Mutations at the interface of a minibinder and SecB

The starting design was a 69-residue minibinder, a short strand followed by two helices, modelled against the preprotein translocase subunit SecB from Flavobacteriaceae. Every structure and binding effect described here was predicted by computation rather than measured.

Target sequence: MTETKKASFTLKKFAVPNFSYNESKENPELNLSFDVSGEYQKADGIFNLILDFKGNNGDNNQNVISAKVVGIFKFSEVIDLKEIPEYFYTNAIAIIFPYLRSFVSTLTLQANTGVIILETLNLTGLKNVLKEKTKTI

Starting design: SVRMRYRPGDRARQVRELLASFDAIEANLARMKKAADDRADRREIEQQQALARINKELFQALLRQLEDN

Predicted complex (target, then binder):
């Protein structure tokens, strides 16, 4: 009986409540940034993963694309924040990233301005940030 | 935050990788549907499954165009 095996989790909802897109024709290269944070509702076993994505023009750094992505996860048991297993942080980001990737590509395909397809991301850096920026609410 | 540079690349390879992302989404939606307790929630997930299939078809069509050249 280990604390890391007390709770399974399920994605309950994925959403992109806020986004913007403004094509930049001069430079197809982008500076990408990914920020994550978590809001944990212990009483309900609800973890809100928030990912803020930005792609800015590589020359003048003006914003070309932004998306706020929210993943709502539910644990099978009520656990303390410090008992959340390490694999949750990695797995939650891995679950959410395909949704962000597909959103960006679907949006830019429909915009007919040249499809943007995000490459594989090093999730290790995001996992550490998520764990550091998660708080109980 | 994590920062990186985006550059356009091999379009056909990128689309194939994107299609794998749609496969991952479909698998996850199937798990969400099995876990859902409420008929309204299951209907909403079924709508998301249908949208994922439609979007996957769009990129499958794009891939065929890229491979025809």
């Amino acid at each position: 009986m280990t604390e890391t095996k007390k709770a399974s989790f399920t994605l309950k909802k994925f959403a992109v409540p806020n986004f913007s897109y403004n094509e930049s024709k001069e430079n197809p290269e982008l500076n990408l940034s990914f920020d994550v944070s978590g809001e944990y509702q212990k009483a309900d076993g609800i973890f809100n993963l928030i990912l803020d994505f930005k792609g800015n023009n590589g020359d003048n750094n003006q914003n070309v694309i932004s998306a706020k992505v929210v993943g709502i996860f539910k644990f099978s048991e009520v656990i303390d924040l410090k008992e959340i297993p390490e694999y949750f942080y990695t797995n939650a980001i891995a679950i959410i990233f395909p949704y962000l990737r597909s959103f960006v590509s679907t949006l830019t395909l429909q915009a007919n301005t040249g499809v943007i397809i995000l490459e594989t991301l090093n999730l290790t850096g995001l996992k550490n940030v998520l764990k550091e920026k998660t708080k109980t609410i | 935050s994590v920062r990186m540079r985006y550059r356009p690349g091999d379009r056909a390879r990128q689309v194939r990788e994107l299609l794998a992302s749609f496969d991952a989404i479909e698998a996850n939606l199937a798990r969400m549907k099995k876990a859902a307790d409420d008929r309204a929630d299951r209907r909403e997930i079924e709508q998301q499954q249908a949208l994922a299939r439609i979007n996957k078809e769009l990129f499958q069509a794009l891939l065929r165009q890229l491979e025809d050249n």

The binder's strand paired with a target strand, with backbone hydrogen bonds from V2, M4 and Y6 to target F34, L32 and L30. Its first helix laid L18, S21, F22 and I25 along the target helix spanning P98 to S105, while R13, Q14 and E17 sat by the target loop bearing I117 and E119. From the second helix, L58 and F59 covered target L109. Each mutant was compared with the baseline, meaning the best design up to that point.

1. N28F likely disfavored complex formation. Binder N28, in the first helix, had hydrogen-bonded to target Y99, whereas the phenylalanine lay against target I95. Binder L18 also lost contact with target S102 and S105. These losses may have outweighed a new salt bridge from binder D41 to target K12, and the starting design remained the baseline.

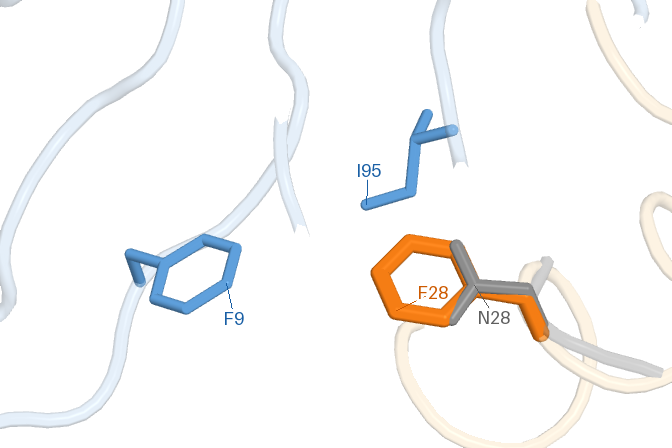
N28F near target F9 and I95, with the old binder laid onto the new pose, the old side chain gray, the new one orange and target residues blue. Here and below, any dashes link polar atoms that lie close in one sampled model; the text counts only contacts that most of the models share.

2. With E17L, the binder was predicted to bind more strongly. The first-helix glutamate had formed a salt bridge with target R101 but sat close to the like charge of target E119. Leucine rested against both, so relief of repulsion and added nonpolar contact plausibly paid for the lost bridge. Although binder E44 also lost its bridge to target K13, this mutant became the baseline.

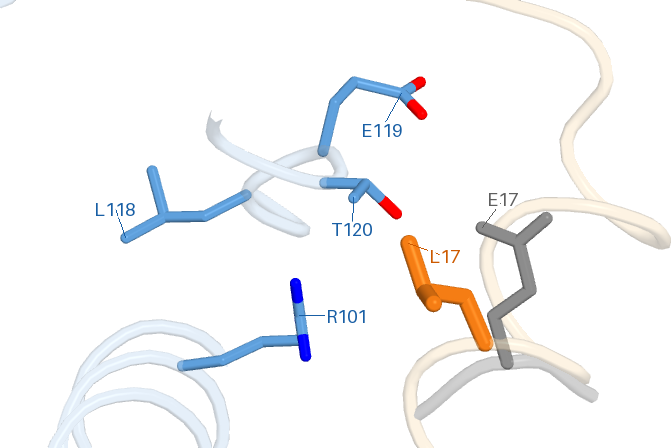
E17L among target R101, L118, E119 and T120.

3. With R5K/F59M, predicted binding went down. On the strand, lysine kept the hydrogen bond to target N31 but lacked arginine's salt bridge to target E29. On the second helix, methionine reached only target L109, where the broader ring had also covered S105 and T106. Either loss could have been responsible, and neither mutation was kept.

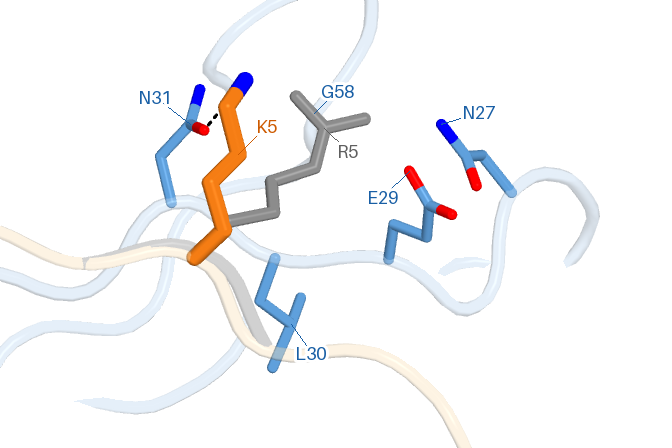
R5K near target E29, N31 and G58.

4. Modelled engagement of the target by the L18I/S21A mutant waned sharply. Isoleucine met the same target residues as leucine, R101, S102 and S105. Alanine still touched target P98 but had no hydroxyl to bond with R101, which also lost contact with binder L17. The missing bond or isoleucine's branching near the helix backbone might have mattered, but their effects were not separated.

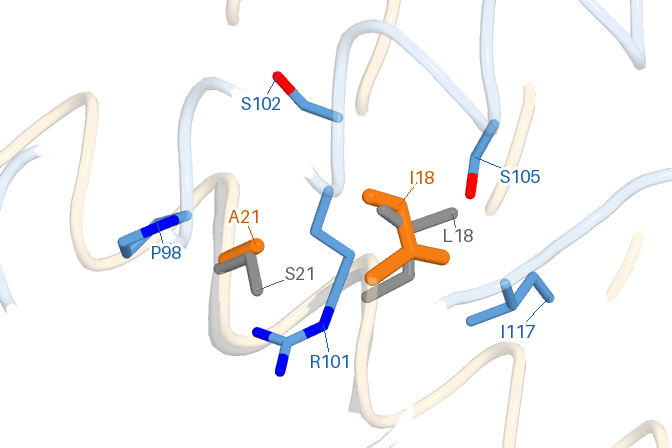
L18I/S21A with target P98, R101, S102 and S105.

5. A24L likely left complex formation about the same. The first-helix alanine had only grazed target P98, and leucine made fuller contact with it. The extra contact apparently offered little, so alanine stayed.

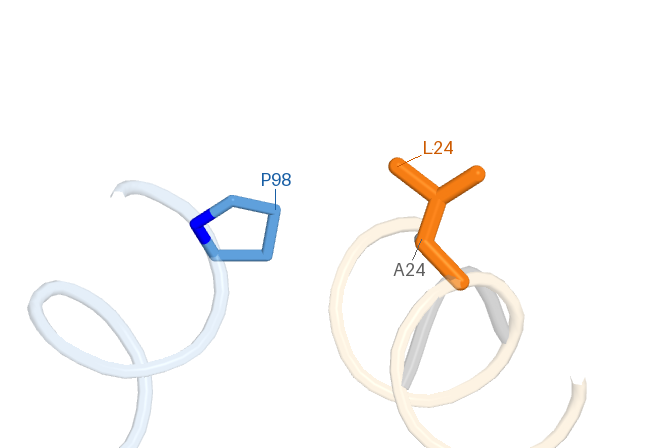
A24L beside target P98.

6. Carrying S1N/M4Q, the binder was expected to bind about as strongly as the baseline. Its first residue still touched target D35 but lost a backbone hydrogen bond to it. Glutamine at position 4 preserved the strand pairing while exchanging methionine's packing against target L32 and F34 for contact with L121 and a hydrogen bond to the T120 backbone. Gains and losses may have cancelled, and the pair was set aside.

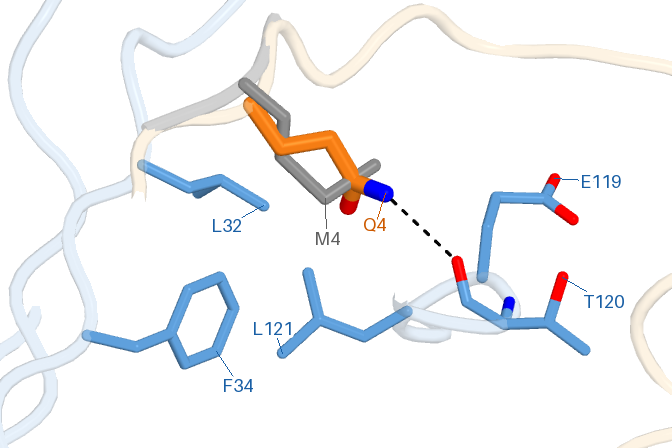
M4Q among target L32, F34, T120 and L121.

7. With N28Q, computed binding essentially stayed put. The longer amide gave up the hydrogen bond to target Y99 and instead lay against target L11, I95 and Y99. This looked like an even trade, and the baseline did not change.

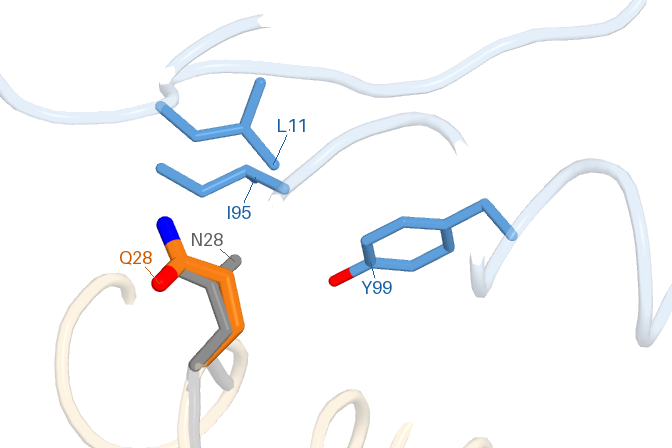
N28Q with target L11, I95 and Y99.

8. Predicted engagement by the M4F mutant persisted nearly unchanged. The ring retained methionine's backbone bond and its contacts with target L32 and F34, and also reached target L121, N122 and L123. The site seemed to accept extra bulk without rewarding it, and methionine remained.

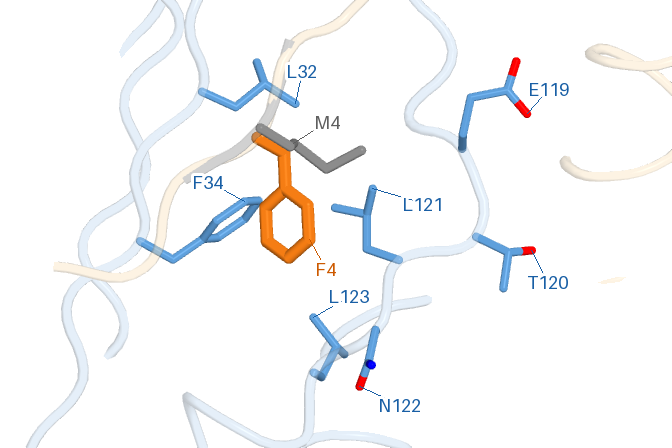
M4F among target L32, F34, L121, N122 and L123.

9. Q14W likely disfavored complex formation severely. Early in the first helix, glutamine had touched target I117 and hydrogen-bonded to target E119, whereas tryptophan merely leaned on both. Binder Y6 and R11 lost their bonds to the target backbone at I117 and V115, and binder R13 lost its salt bridge to E119. The bulky ring probably disrupted the polar network along this target loop.

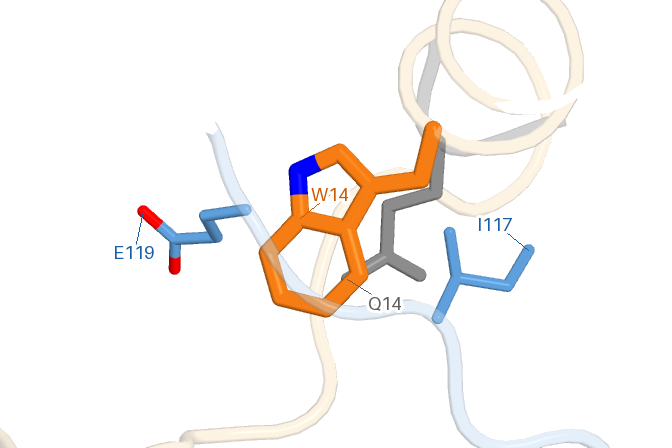
Q14W beside target I117 and E119.

10. With L29W, the binder was predicted to bind far less strongly. The first-helix leucine had scarcely reached target Y99, and tryptophan settled against it. The only contact lost was between binder R5 and target E29, so the contacts did not explain so large a drop.

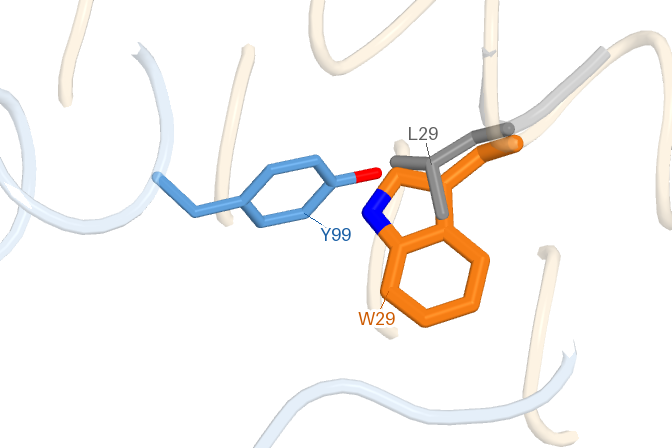
L29W beside target Y99.

11. With Q14A/L17K, modelled binding fell steeply. Alanine still touched target I117 but could not hydrogen-bond to target E119. Lysine gave up leucine's contact with target R101 for a salt bridge to E119 and a hydrogen bond to target T120. Binder Y6 and R11 again lost their bonds to the loop backbone, suggesting that the new charge pair could not replace the original network, though neither mutation was tested alone.

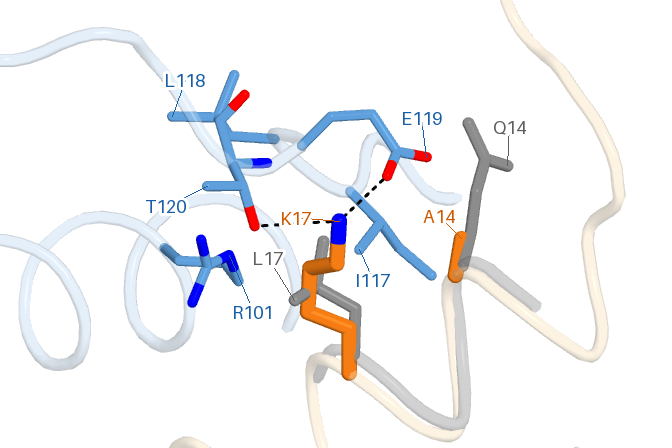
Q14A/L17K with target R101, I117, E119 and T120.

12. Computed engagement by the Q14F/N28I mutant weakened greatly. Phenylalanine lay against target I117 and E119, and isoleucine against target I95 and Y99, but the amides' hydrogen bonds to E119 and Y99 were gone, as was that from binder R11 to target V115. Both mutations may have contributed, since each position had already fared poorly with a hydrophobic replacement.

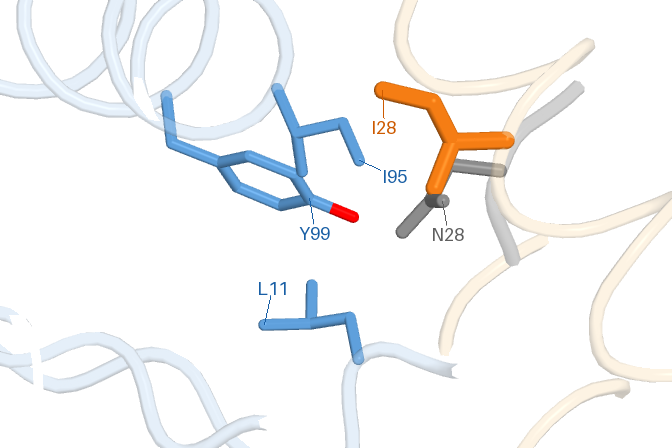
N28I with target L11, I95 and Y99.

13. L18H/S21D likely disfavored complex formation. Histidine kept leucine's contacts, reached target I117 and hydrogen-bonded to target S105, while aspartate left target P98 and formed a salt bridge with target R101. Binder P8 and R11 gained contacts with target N27, but binder Y6 and R11 lost their bonds to target I117 and V115. Those losses, or the cost of stripping water from the new polar groups, may have exceeded the gains.

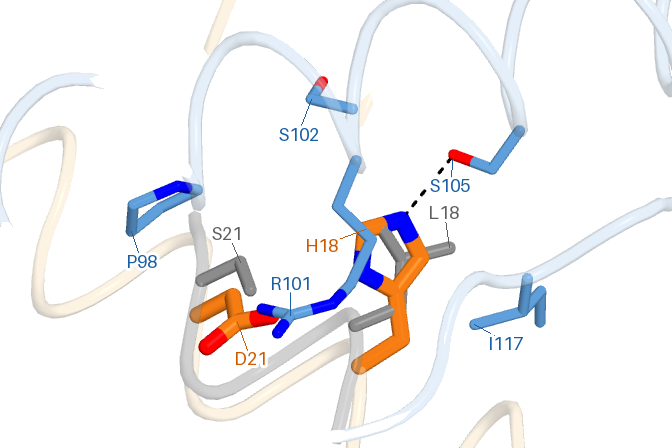
L18H/S21D with target P98, R101, S105 and I117.

14. Carrying V2D, the binder was expected to bind much less strongly. Aspartate preserved the strand's backbone bond to target F34 and the contact with target L126, but no longer touched target G125. Placing a charge against a leucine, where valine had offered a nonpolar surface, was probably costly.

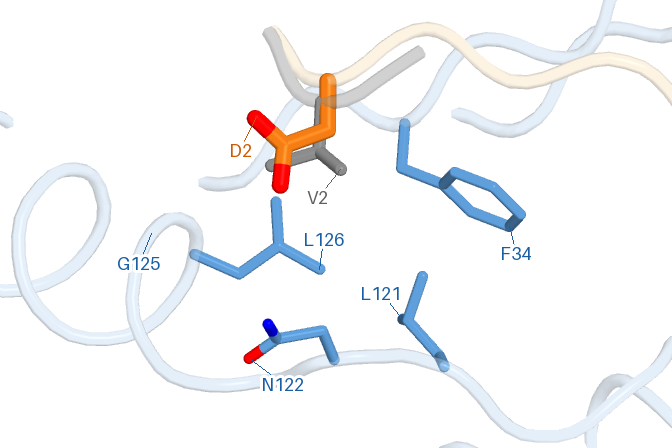
V2D near target F34, G125 and L126.

15. With Y6N, predicted binding went up. At the end of the strand, tyrosine had lain against target L30, L32 and I116 and bonded to the I117 backbone. Asparagine kept the strand pairing, touched target L32, L118 and E119, and bonded to the E119 backbone. Binder G9 gained a backbone hydrogen bond to E119, and binder P8 met target N27 and E29. The smaller residue perhaps let the adjoining binder loop settle closer, and Y6N joined E17L in the baseline.

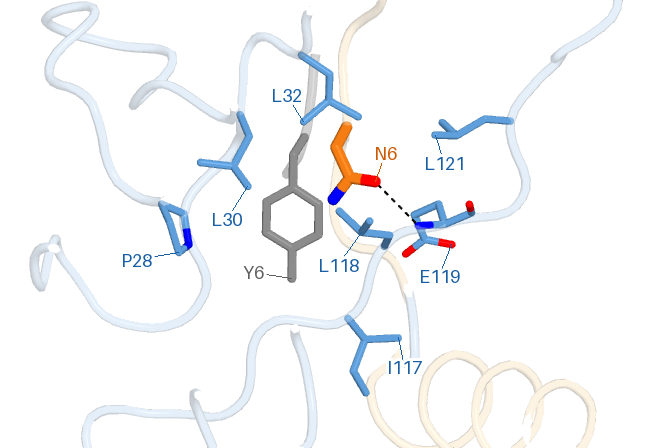
Y6N among target L30, L32, I117, L118 and E119.

16. Modelled engagement by the A24L mutant, now built on the new baseline, remained much the same. Alanine already rested against target P98 here, and leucine found no additional partner, so the larger side chain seemed redundant and was not kept.

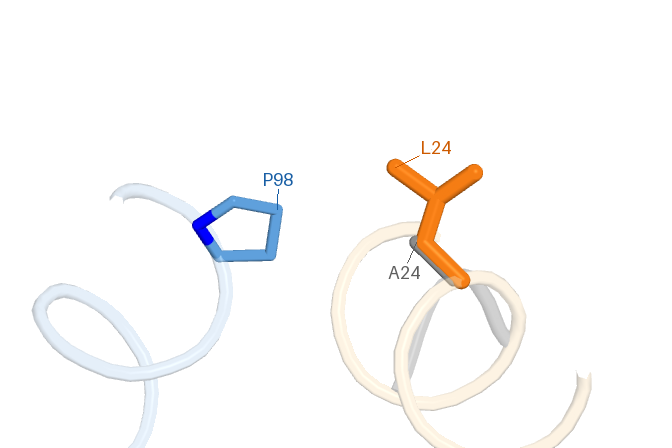
A24L next to target P98.

17. N28Q/L29Q likely favored complex formation. Binder Q28 retained contact with target L11 and replaced the hydrogen bond to target Y99 with packing against I95 and Y99, while Q29, like leucine, only brushed Y99. Farther along, binder A35 met target T10 and binder D37 formed a salt bridge with target K12, suggesting better seating of the helix end. N28Q alone had been neutral, but on an earlier baseline, so the gain could not be assigned to either mutation. Both entered the baseline.

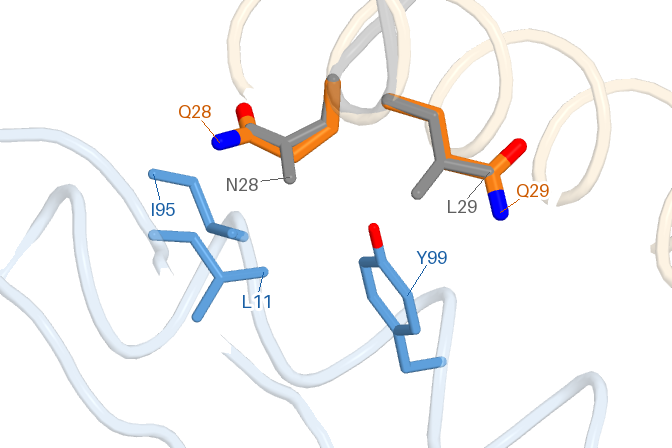
N28Q/L29Q with target L11, I95 and Y99.

18. With L18F, the binder was predicted to bind far more weakly. The ring still touched target R101, S102 and S105 but lost leucine's contact with target I117, and binder A24 parted from target P98. Phenylalanine may have fitted poorly between the two helices, and leucine was retained.

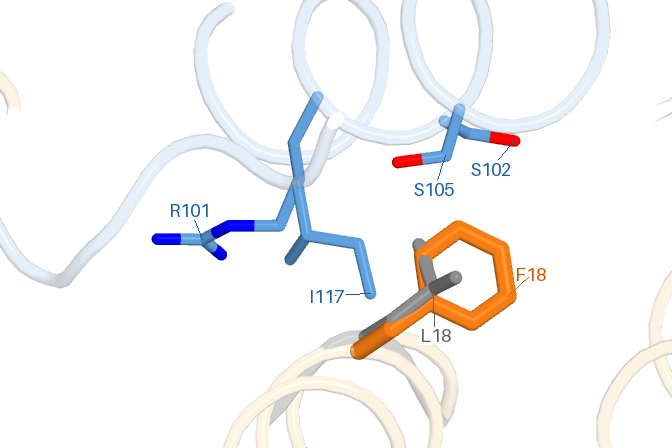
L18F among target R101, S102, S105 and I117.

The best design overall carried Y6N/E17L/N28Q/L29Q. It was predicted to bind far better than the starting design, and its interface was modelled with confidence.

Final design: SVRMRNRPGDRARQVRLLLASFDAIEAQQARMKKAADDRADRREIEQQQALARINKELFQALLRQLEDN

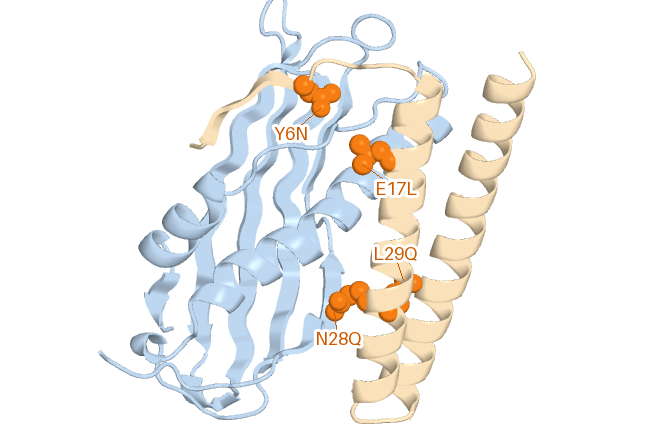
The whole final complex, with the target pale blue, the binder pale orange and the side chains of Y6N/E17L/N28Q/L29Q as orange spheres.

Taken together, the predictions favored a binder strand paired with target L30 to F34, with nonpolar valine rather than aspartate at position 2 and compact asparagine at position 6, while position 4 was permissive. Beside target E119, they favored a hydrogen-bonding glutamine at binder position 14 and uncharged leucine at 17. Along the target helix, they favored binder L18 and S21, with glutamines together at 28 and 29, and were indifferent to added bulk at 24. Binder R5, bridging to target E29, and F59, covering the target helix, also looked worth preserving, though they were tested only as a pair. The changes to avoid were aromatic side chains at binder positions 14, 18, 28 and 29, and those that stripped hydrogen bonds from the target's V115 to E119 loop without replacing them.